The target is PTS sugar transporter subunit IIB from Intestinibaculum porci.

Target sequence: MIKIMLCCGAGMSSSLLVTKMQQAASDMNEDVEIWANPISEVVEHPEVDVILLGPQIQYAQKSTQKIVGKDIPVINIDFRSYGRMDGASVLKAALKAYRTIHE

Starting nanobody, numbered sequentially along the chain: QVQLQESGGGLVQAGDSLRLSCTTSGSDIADYDMGWFRQAPGEEREFGASIDSDGDTDYADSVKGRFTISRDNAKNTVYLQMNSLKAEDTAVYYCAAQDEEGEDPGNMTSYWGQGTQVTVSS

The two are predicted to dock like this:
Amino acid sequence: MIKIMLCCGAGMSSSLLVTKMQQAASDMNEDVEIWANPISEVVEHPEVDVILLGPQIQYAQKSTQKIVGKDIPVINIDFRSYGRMDGASVLKAALKAYRTIHE
Amino acid sequence: QVQLQESGGGLVQAGDSLRLSCTTSGSDIADYDMGWFRQAPGEEREFGASIDSDGDTDYADSVKGRFTISRDNAKNTVYLQMNSLKAEDTAVYYCAAQDEEGEDPGNMTSYWGQGTQVTVSS
């Protein structure tokens, strides 16, 4: 089970994108756990396999990557997928980032 | 390395129009996705609009129908035309670019401008 944490700004957009990603994971038969947290809580989740940054906080990508280390990819969500709430494209990006490092 | 500089911000009255410009240097924007984000006082930075390298656009619901993003690749410039401005549009507006060369999603690089203030008085 690949554990994916989404960090972005305010509530409703995060919840919708998580839901869209969960739907895509079910359709793709991917064994994932997907949730959202404020970026300030990143150190409280050492179990995470991939961190996704919404556009609102992508300025923090480099500092977050240093905090969690190189075994946990911290990736920026592309503007187009975010604007369209394209959960499938976001999930595929997260899985690719994980598998590139671990496979 | 891409450098972004916003301009065109200012103080306007509700109902007015304003056009923001974002000029890039260091790279040709033809292969970049471009976007405008905004940050109101006490709030987090929010998505406003995006335009990809093919010219396809997306907008936040709060600005749809009032704002138009466009690009002029020959001038390395992206524009945000803001019509029918409201007090809630008051924010610092940020230009952003994302590199589309993403064979690897984890390697996508985002670049940000310094922001330009837009203030809409009621």

All structures and binding effects described here are inferred by computation, not observed in experiments.

Do M34V, D58A and A97I cost any predicted binding? The binder's Asp58 (CDR2) forms a salt bridge with target Arg84, while its Met34 (CDR1) and Ala97 (CDR3) only graze target Phe79.

Prediction: No cost; binding holds, and the starting design remains the running best. Val34 and Ile97 still graze target Phe79. Ala58 rests against target Gly83 and Arg84, and the backbone of binder Thr57 gains a hydrogen bond to that arginine, perhaps offsetting the lost bridge.

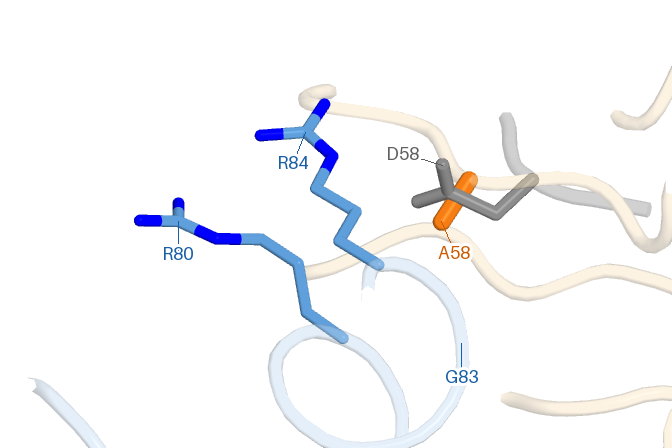
D58A beside target Arg80, Gly83 and Arg84, with the old side chain gray, the new one orange and target residues blue. Dashes in these pictures mark polar contacts in a single prediction; some don't hold up in repeat predictions, and the text doesn't count them.

Does the D104V, M108V mutant show higher predicted affinity than the running best? In CDR3, Asp104 has no lasting contact with the target, and Met108 lies against target Asp78.

Prediction: Yes, enhanced, and both edits carry forward. Val104 brushes target Ile75, while Val108 keeps the Asp78 contact and adds packing and a backbone hydrogen bond to target Asn76. Binder Pro105 gains target Thr100, and binder Asn107 engages target Ile75 and Asn76. The paired edits probably seat the loop better along this target strand.

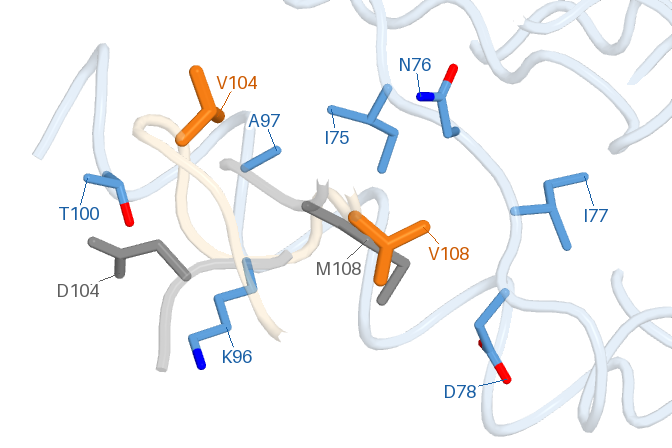
M108V and D104V near target Ile75, Asn76, Asp78 and Thr100.

Is predicted binding enhanced by G106M and V108A? In CDR3, Gly106 skims target Ile75, Asn76, Ala93 and Lys96, and Val108 sits against target Asn76 and Asp78.

Prediction: No, diminished, so neither edit stays. Met106 finds no stable partner, and Ala108 keeps the backbone hydrogen bond to target Asn76 but loses the packing. Alanine may be too small here, or the loop may need its glycine.

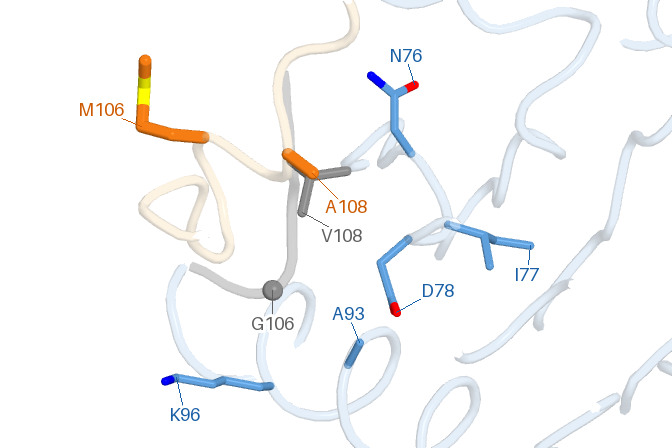
V108A and G106M near target Asn76, Asp78, Ala93 and Lys96.

Is there a predicted binding cost to G35D and E101H? Binder Gly35 (CDR1) lightly touches target Phe79, and Glu101 (CDR3) makes no consistent contact.

Prediction: Yes, a large one, and the mutant is discarded. It cannot be placed reliably on the target, so its contacts are unknown. A charged side chain crowding the target's Phe79 ring is a plausible cause, though E101H cannot be excluded.

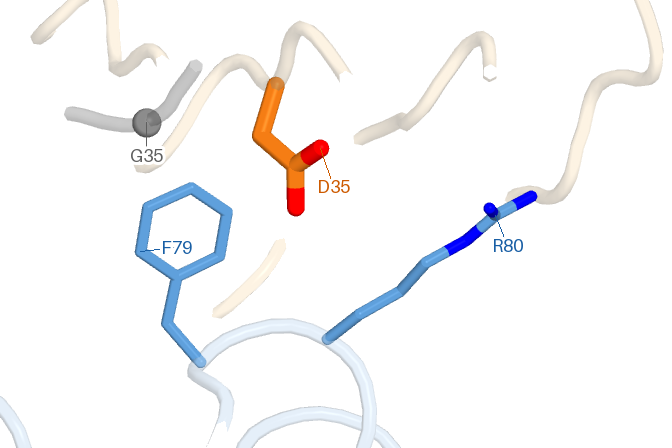
G35D beside target Phe79 and Arg80.

Does the D56Q, D58N mutant have greater predicted affinity than the running best? In CDR2, Asp56 grazes target Arg80 and Arg84, and Asp58 pairs with the latter's charge.

Prediction: No, comparable, and the running best stands. Gln56 hydrogen-bonds to target Arg84, while Asn58 rests on target Gly83. Again, the salt bridge from binder position 58 appears replaceable.

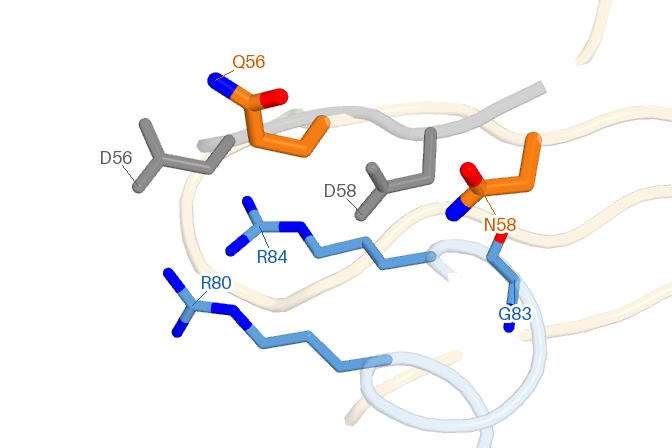
D58N and D56Q near target Arg80, Gly83 and Arg84.

Do A96W and Q98Y enhance predicted binding? In CDR3, Ala96 sits against target Phe79. Binder Gln98 contacts target Asp78 and Phe79, and hydrogen-bonds to target Gln58 and the backbone of Ile77 and Phe79.

Prediction: No, it is greatly diminished, and both edits are dropped. No dependable binding arrangement emerges. Two large rings probably overfill the space around target Phe79, and tyrosine is unlikely to reproduce glutamine's hydrogen bonds.

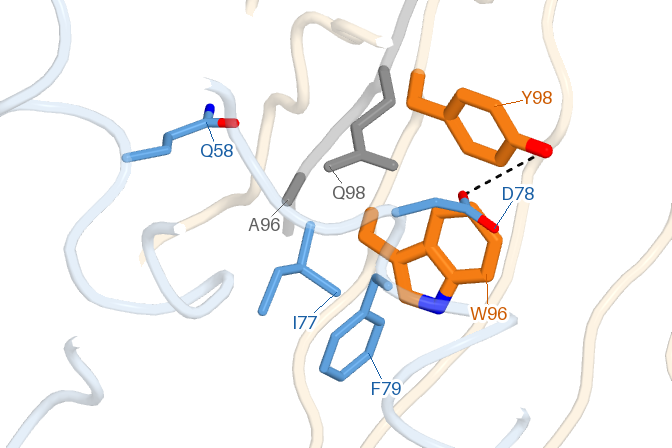
Q98Y and A96W near target Gln58, Ile77, Asp78 and Phe79.

Do D52T and A97R cost anything in predicted binding? Binder Asp52 (CDR2) forms a salt bridge with target Arg80, and binder Ala97 (CDR3) brushes target Phe79.

Prediction: No cost; binding holds, and the running best is unchanged. Thr52 still leans on target Arg80, and Arg97 only grazes target Phe79. The bridge disappears, as do binder Gln98's hydrogen bonds to target Gln58 and Ile77, so these bonds seem dispensable in this mutant.

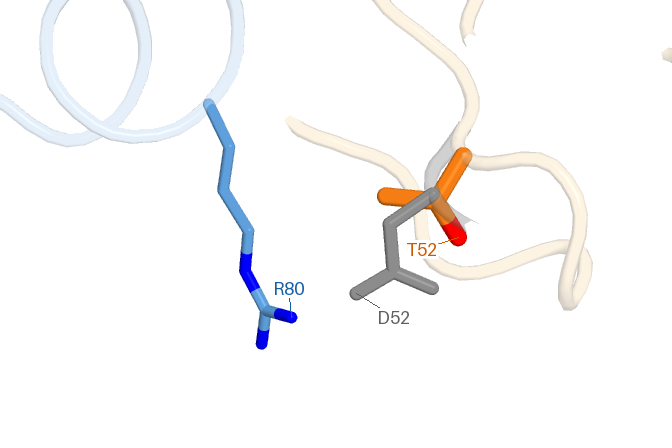
D52T beside target Arg80.

Does the Q98M, S110Q mutant surpass the running best in predicted affinity? In CDR3, Gln98 and Ser110 both hydrogen-bond to target Gln58, and Gln98 also bonds to the backbone of target Ile77 and Phe79.

Prediction: No, affinity is diminished, and the edits are left behind. Met98 only packs against target Asp78 and Phe79, while Gln110 takes over the hydrogen bonds. The rearrangement may disturb the wider fit, since framework Phe37 and Phe47 lose contact with target Pro55 and Tyr82, respectively.

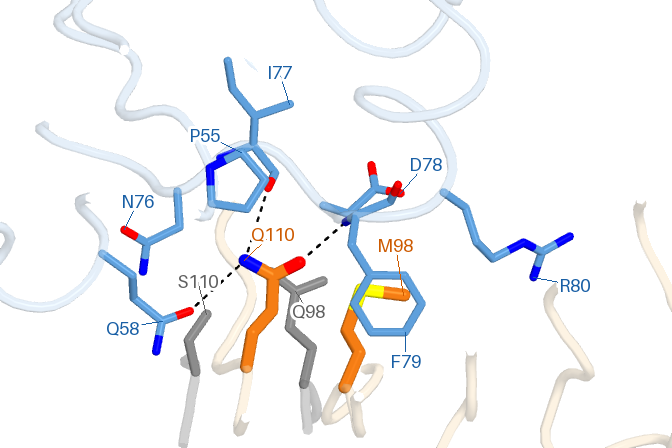
S110Q and Q98M near target Gln58, Ile77, Asp78 and Phe79.

Is modelled binding enhanced by D58Y and S110T? Binder Asp58 (CDR2) is salt-bridged to target Arg84, and Ser110 (CDR3) hydrogen-bonds to target Gln58.

Prediction: Yes, enhanced, making this the running best. Tyr58 lies against target Gly83 and Arg84 and hydrogen-bonds to the arginine, while Thr110 keeps the bond to target Gln58. Binder Ser50 now meets target Phe79, and binder Asp54 pairs with target Arg80. Tyrosine's broad ring and polar tip plausibly suit an arginine, although S110T may contribute.

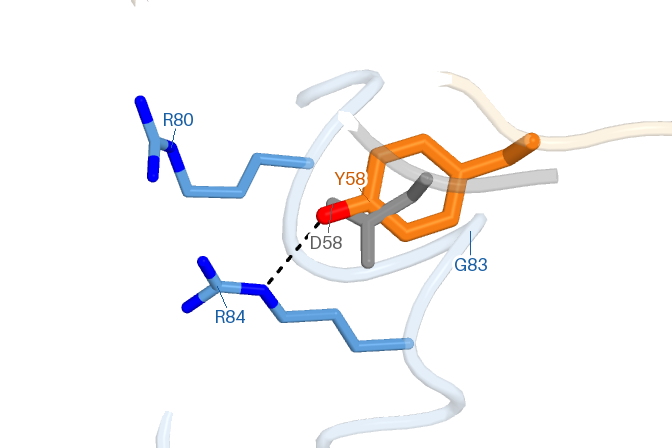
D58Y beside target Arg80, Gly83 and Arg84.

Do T57A and V104N carry a predicted binding cost? Thr57 (CDR2) has no persistent target contact, while Val104 (CDR3) now rests on the target's Ala97.

Prediction: Yes, binding weakens, and neither edit is kept. Neither new residue holds a target contact. Binder Pro105 loses target Thr100, and binder Asp56 loses a salt bridge to target Arg84. Giving up valine's nonpolar contact may loosen CDR3.

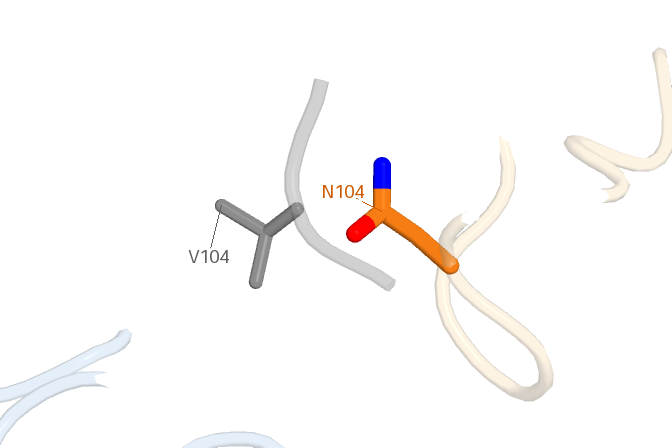
V104N, with the old binder laid onto the new pose and no target residue close enough to draw.

Does the G35S, D52Y mutant show enhanced predicted affinity over the running best? Gly35 (CDR1) skims target Phe79, and Asp52 (CDR2) pairs with target Arg80.

Prediction: No, diminished; the running best stays. Ser35 and Tyr52 both press against target Phe79, and Tyr52 touches target Arg80 without a salt bridge. Binder Ser50 loses target Phe79, and binder Tyr58 loses its hydrogen bond to target Arg84. Because threonine was tolerated at 52, crowding seems likelier than lost charge alone.

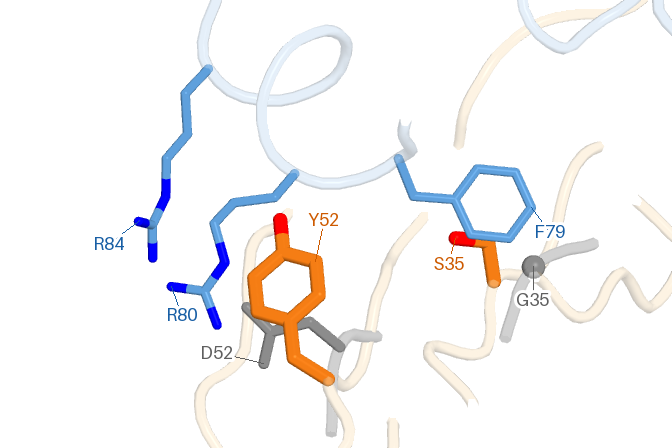
D52Y and G35S near target Phe79, Arg80 and Arg84.

Is predicted binding improved by I29F and Y58E? Ile29 (CDR1) makes no regular target contact, whereas Tyr58 (CDR2) covers target Gly83 and Arg84.

Prediction: No, diminished, and the mutant is set aside. Phe29 makes no contact either, and Glu58 touches target Arg84 without forming a salt bridge. Binder Asp54 and Asp56 lose their bridges too. An opposite charge seems a poor substitute for tyrosine's ring.

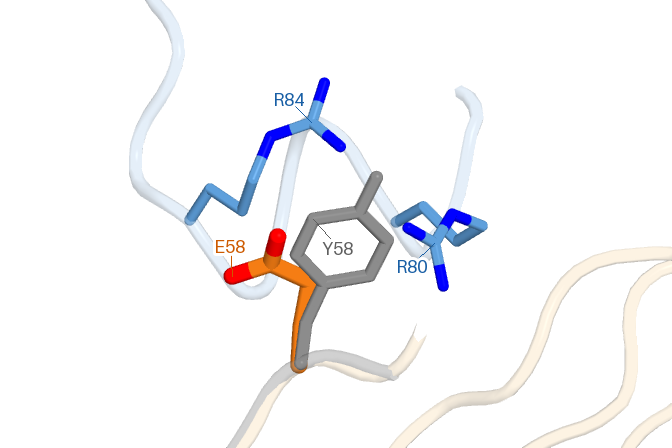
Y58E near target Arg80 and Arg84, with the old binder laid onto the new pose.

Do V104N and T109I cost any modelled binding? In CDR3, Val104 contacts the target's Ala97, and Thr109 grazes target Asn76.

Prediction: Yes, a great deal, so the pair is rejected. Asn104 again lacks a partner, and Ile109 just brushes target Gln58. Binder Asp56 loses its bridge to target Arg84, and binder Gln98 its bond to target Ile77. V104N is a repeat suspect, but the contacts do not explain the size of the drop.

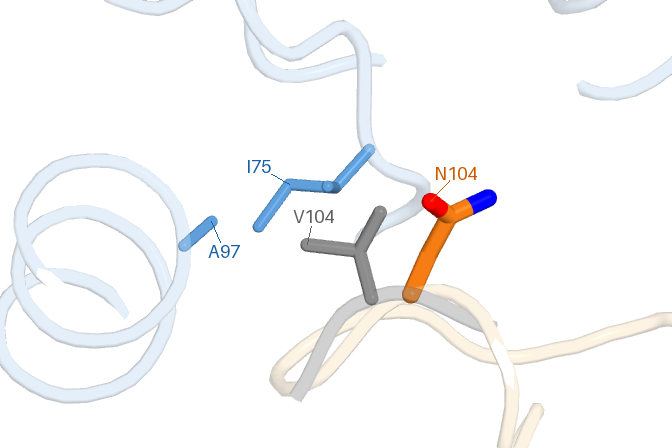
V104N near target Ile75 and Ala97.

Does the V104D, P105S, T110S mutant have higher predicted affinity than the running best? In CDR3, Val104 rests on target Ala97, Pro105 on target Lys96 and Thr100, and Thr110 hydrogen-bonds to target Gln58.

Prediction: No, diminished, and all three edits are dropped. Ser110 keeps its bond, and the Asp104 backbone bonds to target Thr100, but Ser105 only skims the surface. The loop probably misses its nonpolar packing against the target helix and proline's rigidity.

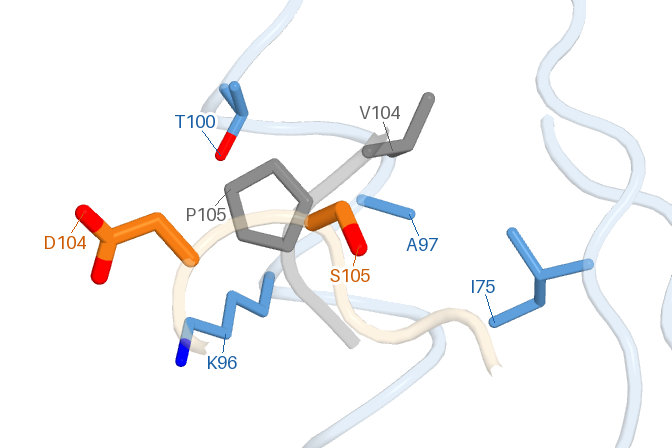
P105S and V104D near target Ile75, Lys96, Ala97 and Thr100.

Do D33E and G106R strengthen predicted binding? Asp33 (CDR1) lies against target Phe79, and Gly106 (CDR3) passes lightly over target Ile75, Asn76, Ala93 and Lys96.

Prediction: No, it is sharply diminished, and neither edit survives. Glu33 contacts target Phe79 and Arg80, and Arg106 forms a salt bridge with target Asp78. However, binder Asp56 and Tyr58 lose their bonds to target Arg84. As with methionine, a long side chain at 106 may distort the loop, though D33E could share the blame.

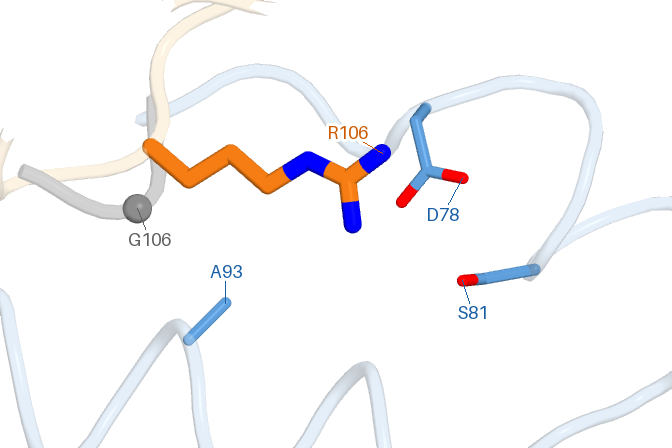
G106R near target Asp78, Ser81 and Ala93.

Is any predicted binding lost with I29F, E101D and T109I? Ile29 (CDR1) and Glu101 (CDR3) hold no target contacts, and Thr109 (CDR3) brushes target Asn76.

Prediction: No, the mutant gains binding and becomes the running best. None of the new residues touches the target consistently, so contacts do not explain the gain. Because I29F and T109I are tolerated here, suspicion for their earlier mutants shifts toward Y58E and V104N.

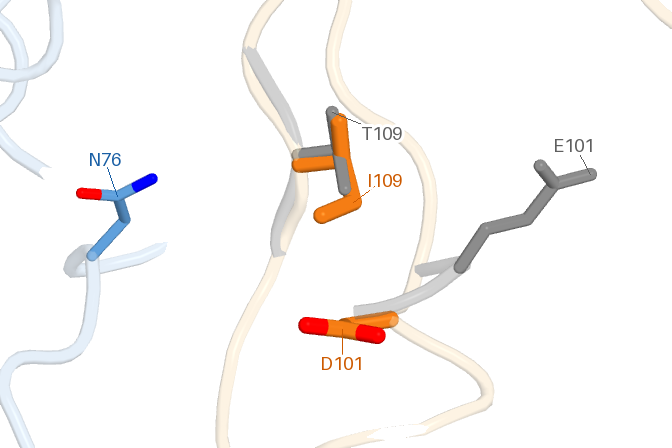
T109I and E101D, with target Asn76.

Does the S53T, G102P mutant show greater predicted affinity than the running best? Ser53 (CDR2) grazes target Arg80, and Gly102 (CDR3) has no lasting target contact.

Prediction: Yes, enhanced, and both edits carry forward. Neither Thr53 nor Pro102 maintains a contact with the target. Proline may stiffen CDR3 in a useful shape, but the contacts offer no explanation.

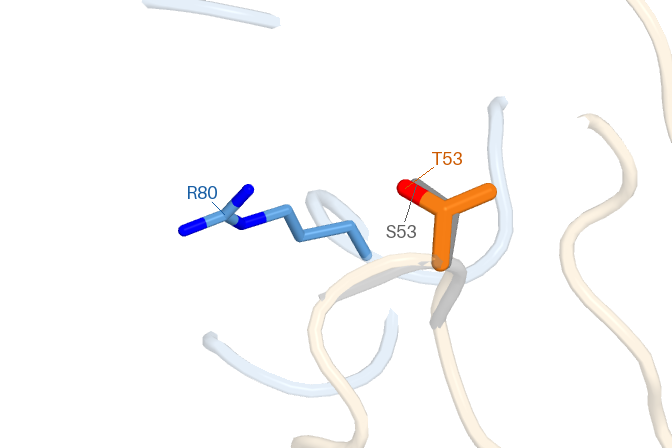
S53T beside target Arg80.

Is predicted binding enhanced by D52Y and N107Y? Asp52 (CDR2) is salt-bridged to target Arg80, and Asn107 (CDR3) lies against target Ile75 and hydrogen-bonds to the target Asn76 backbone.

Prediction: No, diminished, so the running best remains. Tyr52 contacts target Phe79, Arg80 and Arg84 and bonds to the Phe79 backbone, but binder Ser50, Asp54 and Tyr58 each lose a contact, again suggesting crowding. Tyr107 touches target Ile75 and Ala97 but gives up the hydrogen bond.

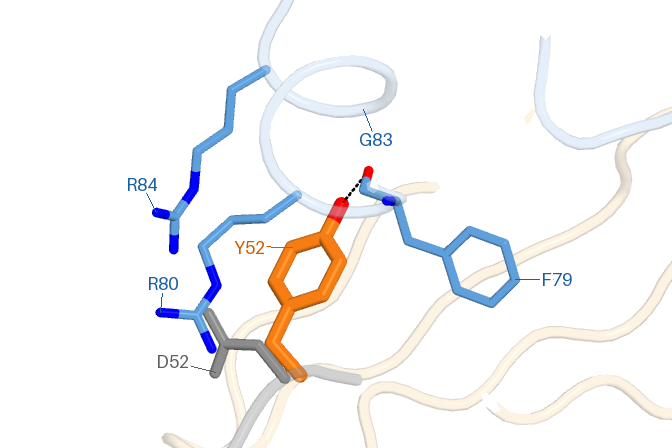
D52Y near target Phe79, Arg80, Gly83 and Arg84.

Do D33S and Y58R cost anything in predicted binding? Asp33 (CDR1) rests on target Phe79, while Tyr58 (CDR2) spans target Arg80, Gly83 and Arg84 and hydrogen-bonds to the last.

Prediction: Yes, binding weakens, and the edits are discarded. Ser33 only grazes target Phe79, and Arg58 puts a positive charge beside target Arg84. Repulsion and reduced packing probably both contribute.

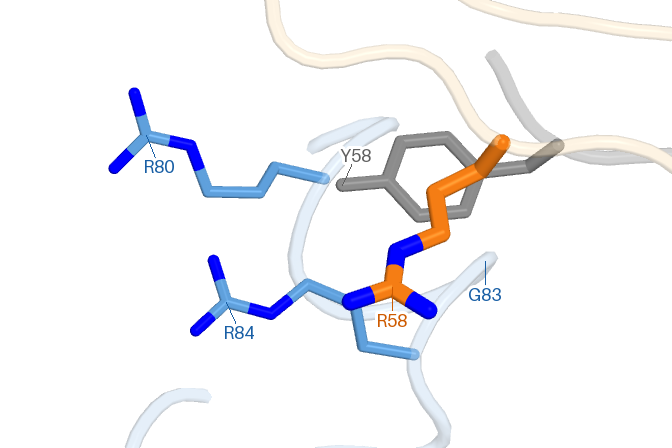
Y58R beside target Arg80, Gly83 and Arg84.

The overall best design combines I29F, S53T, D58Y, E101D, G102P, D104V, M108V, T109I and S110T. It is predicted to bind far better than the starting nanobody, with a confidently modelled interface.

Final sequence: QVQLQESGGGLVQAGDSLRLSCTTSGSDFADYDMGWFRQAPGEEREFGASIDTDGDTYYADSVKGRFTISRDNAKNTVYLQMNSLKAEDTAVYYCAAQDEDPEVPGNVITYWGQGTQVTVSS

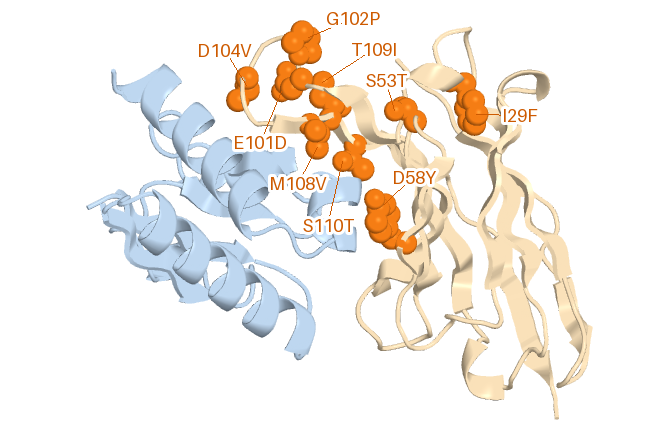
The whole final complex, with the target pale blue, the binder pale orange and side chains that differ from the start as orange spheres.

What do the predictions favor against this target? Since edits always came in groups, preferences at single positions remain inferences. Target Phe79 is central, surrounded by binder Asp33, Phe37, Ser50, Ala96 and Gln98. The predictions favor keeping Gly35 and Ala96 small and retaining Gln98, with Thr110 nearby to bond to target Gln58.

Target Arg80 and Arg84 are best met by Tyr58 alongside binder Asp52, Asp54 and Asp56, although individual salt bridges can be replaceable. Along target Ile75, Asn76 and Asp78 and the neighboring helix, the predictions favor nonpolar Val104, Pro105 and Val108 in the binder, with Gly106 free of a side chain and Asn107 bonding to the target backbone.

They disfavor bulky rings at binder positions 52, 96 and 98, charged replacements for Tyr58, polar residues at 104 and long side chains at 106. A new contact is not enough when the surrounding ones are lost.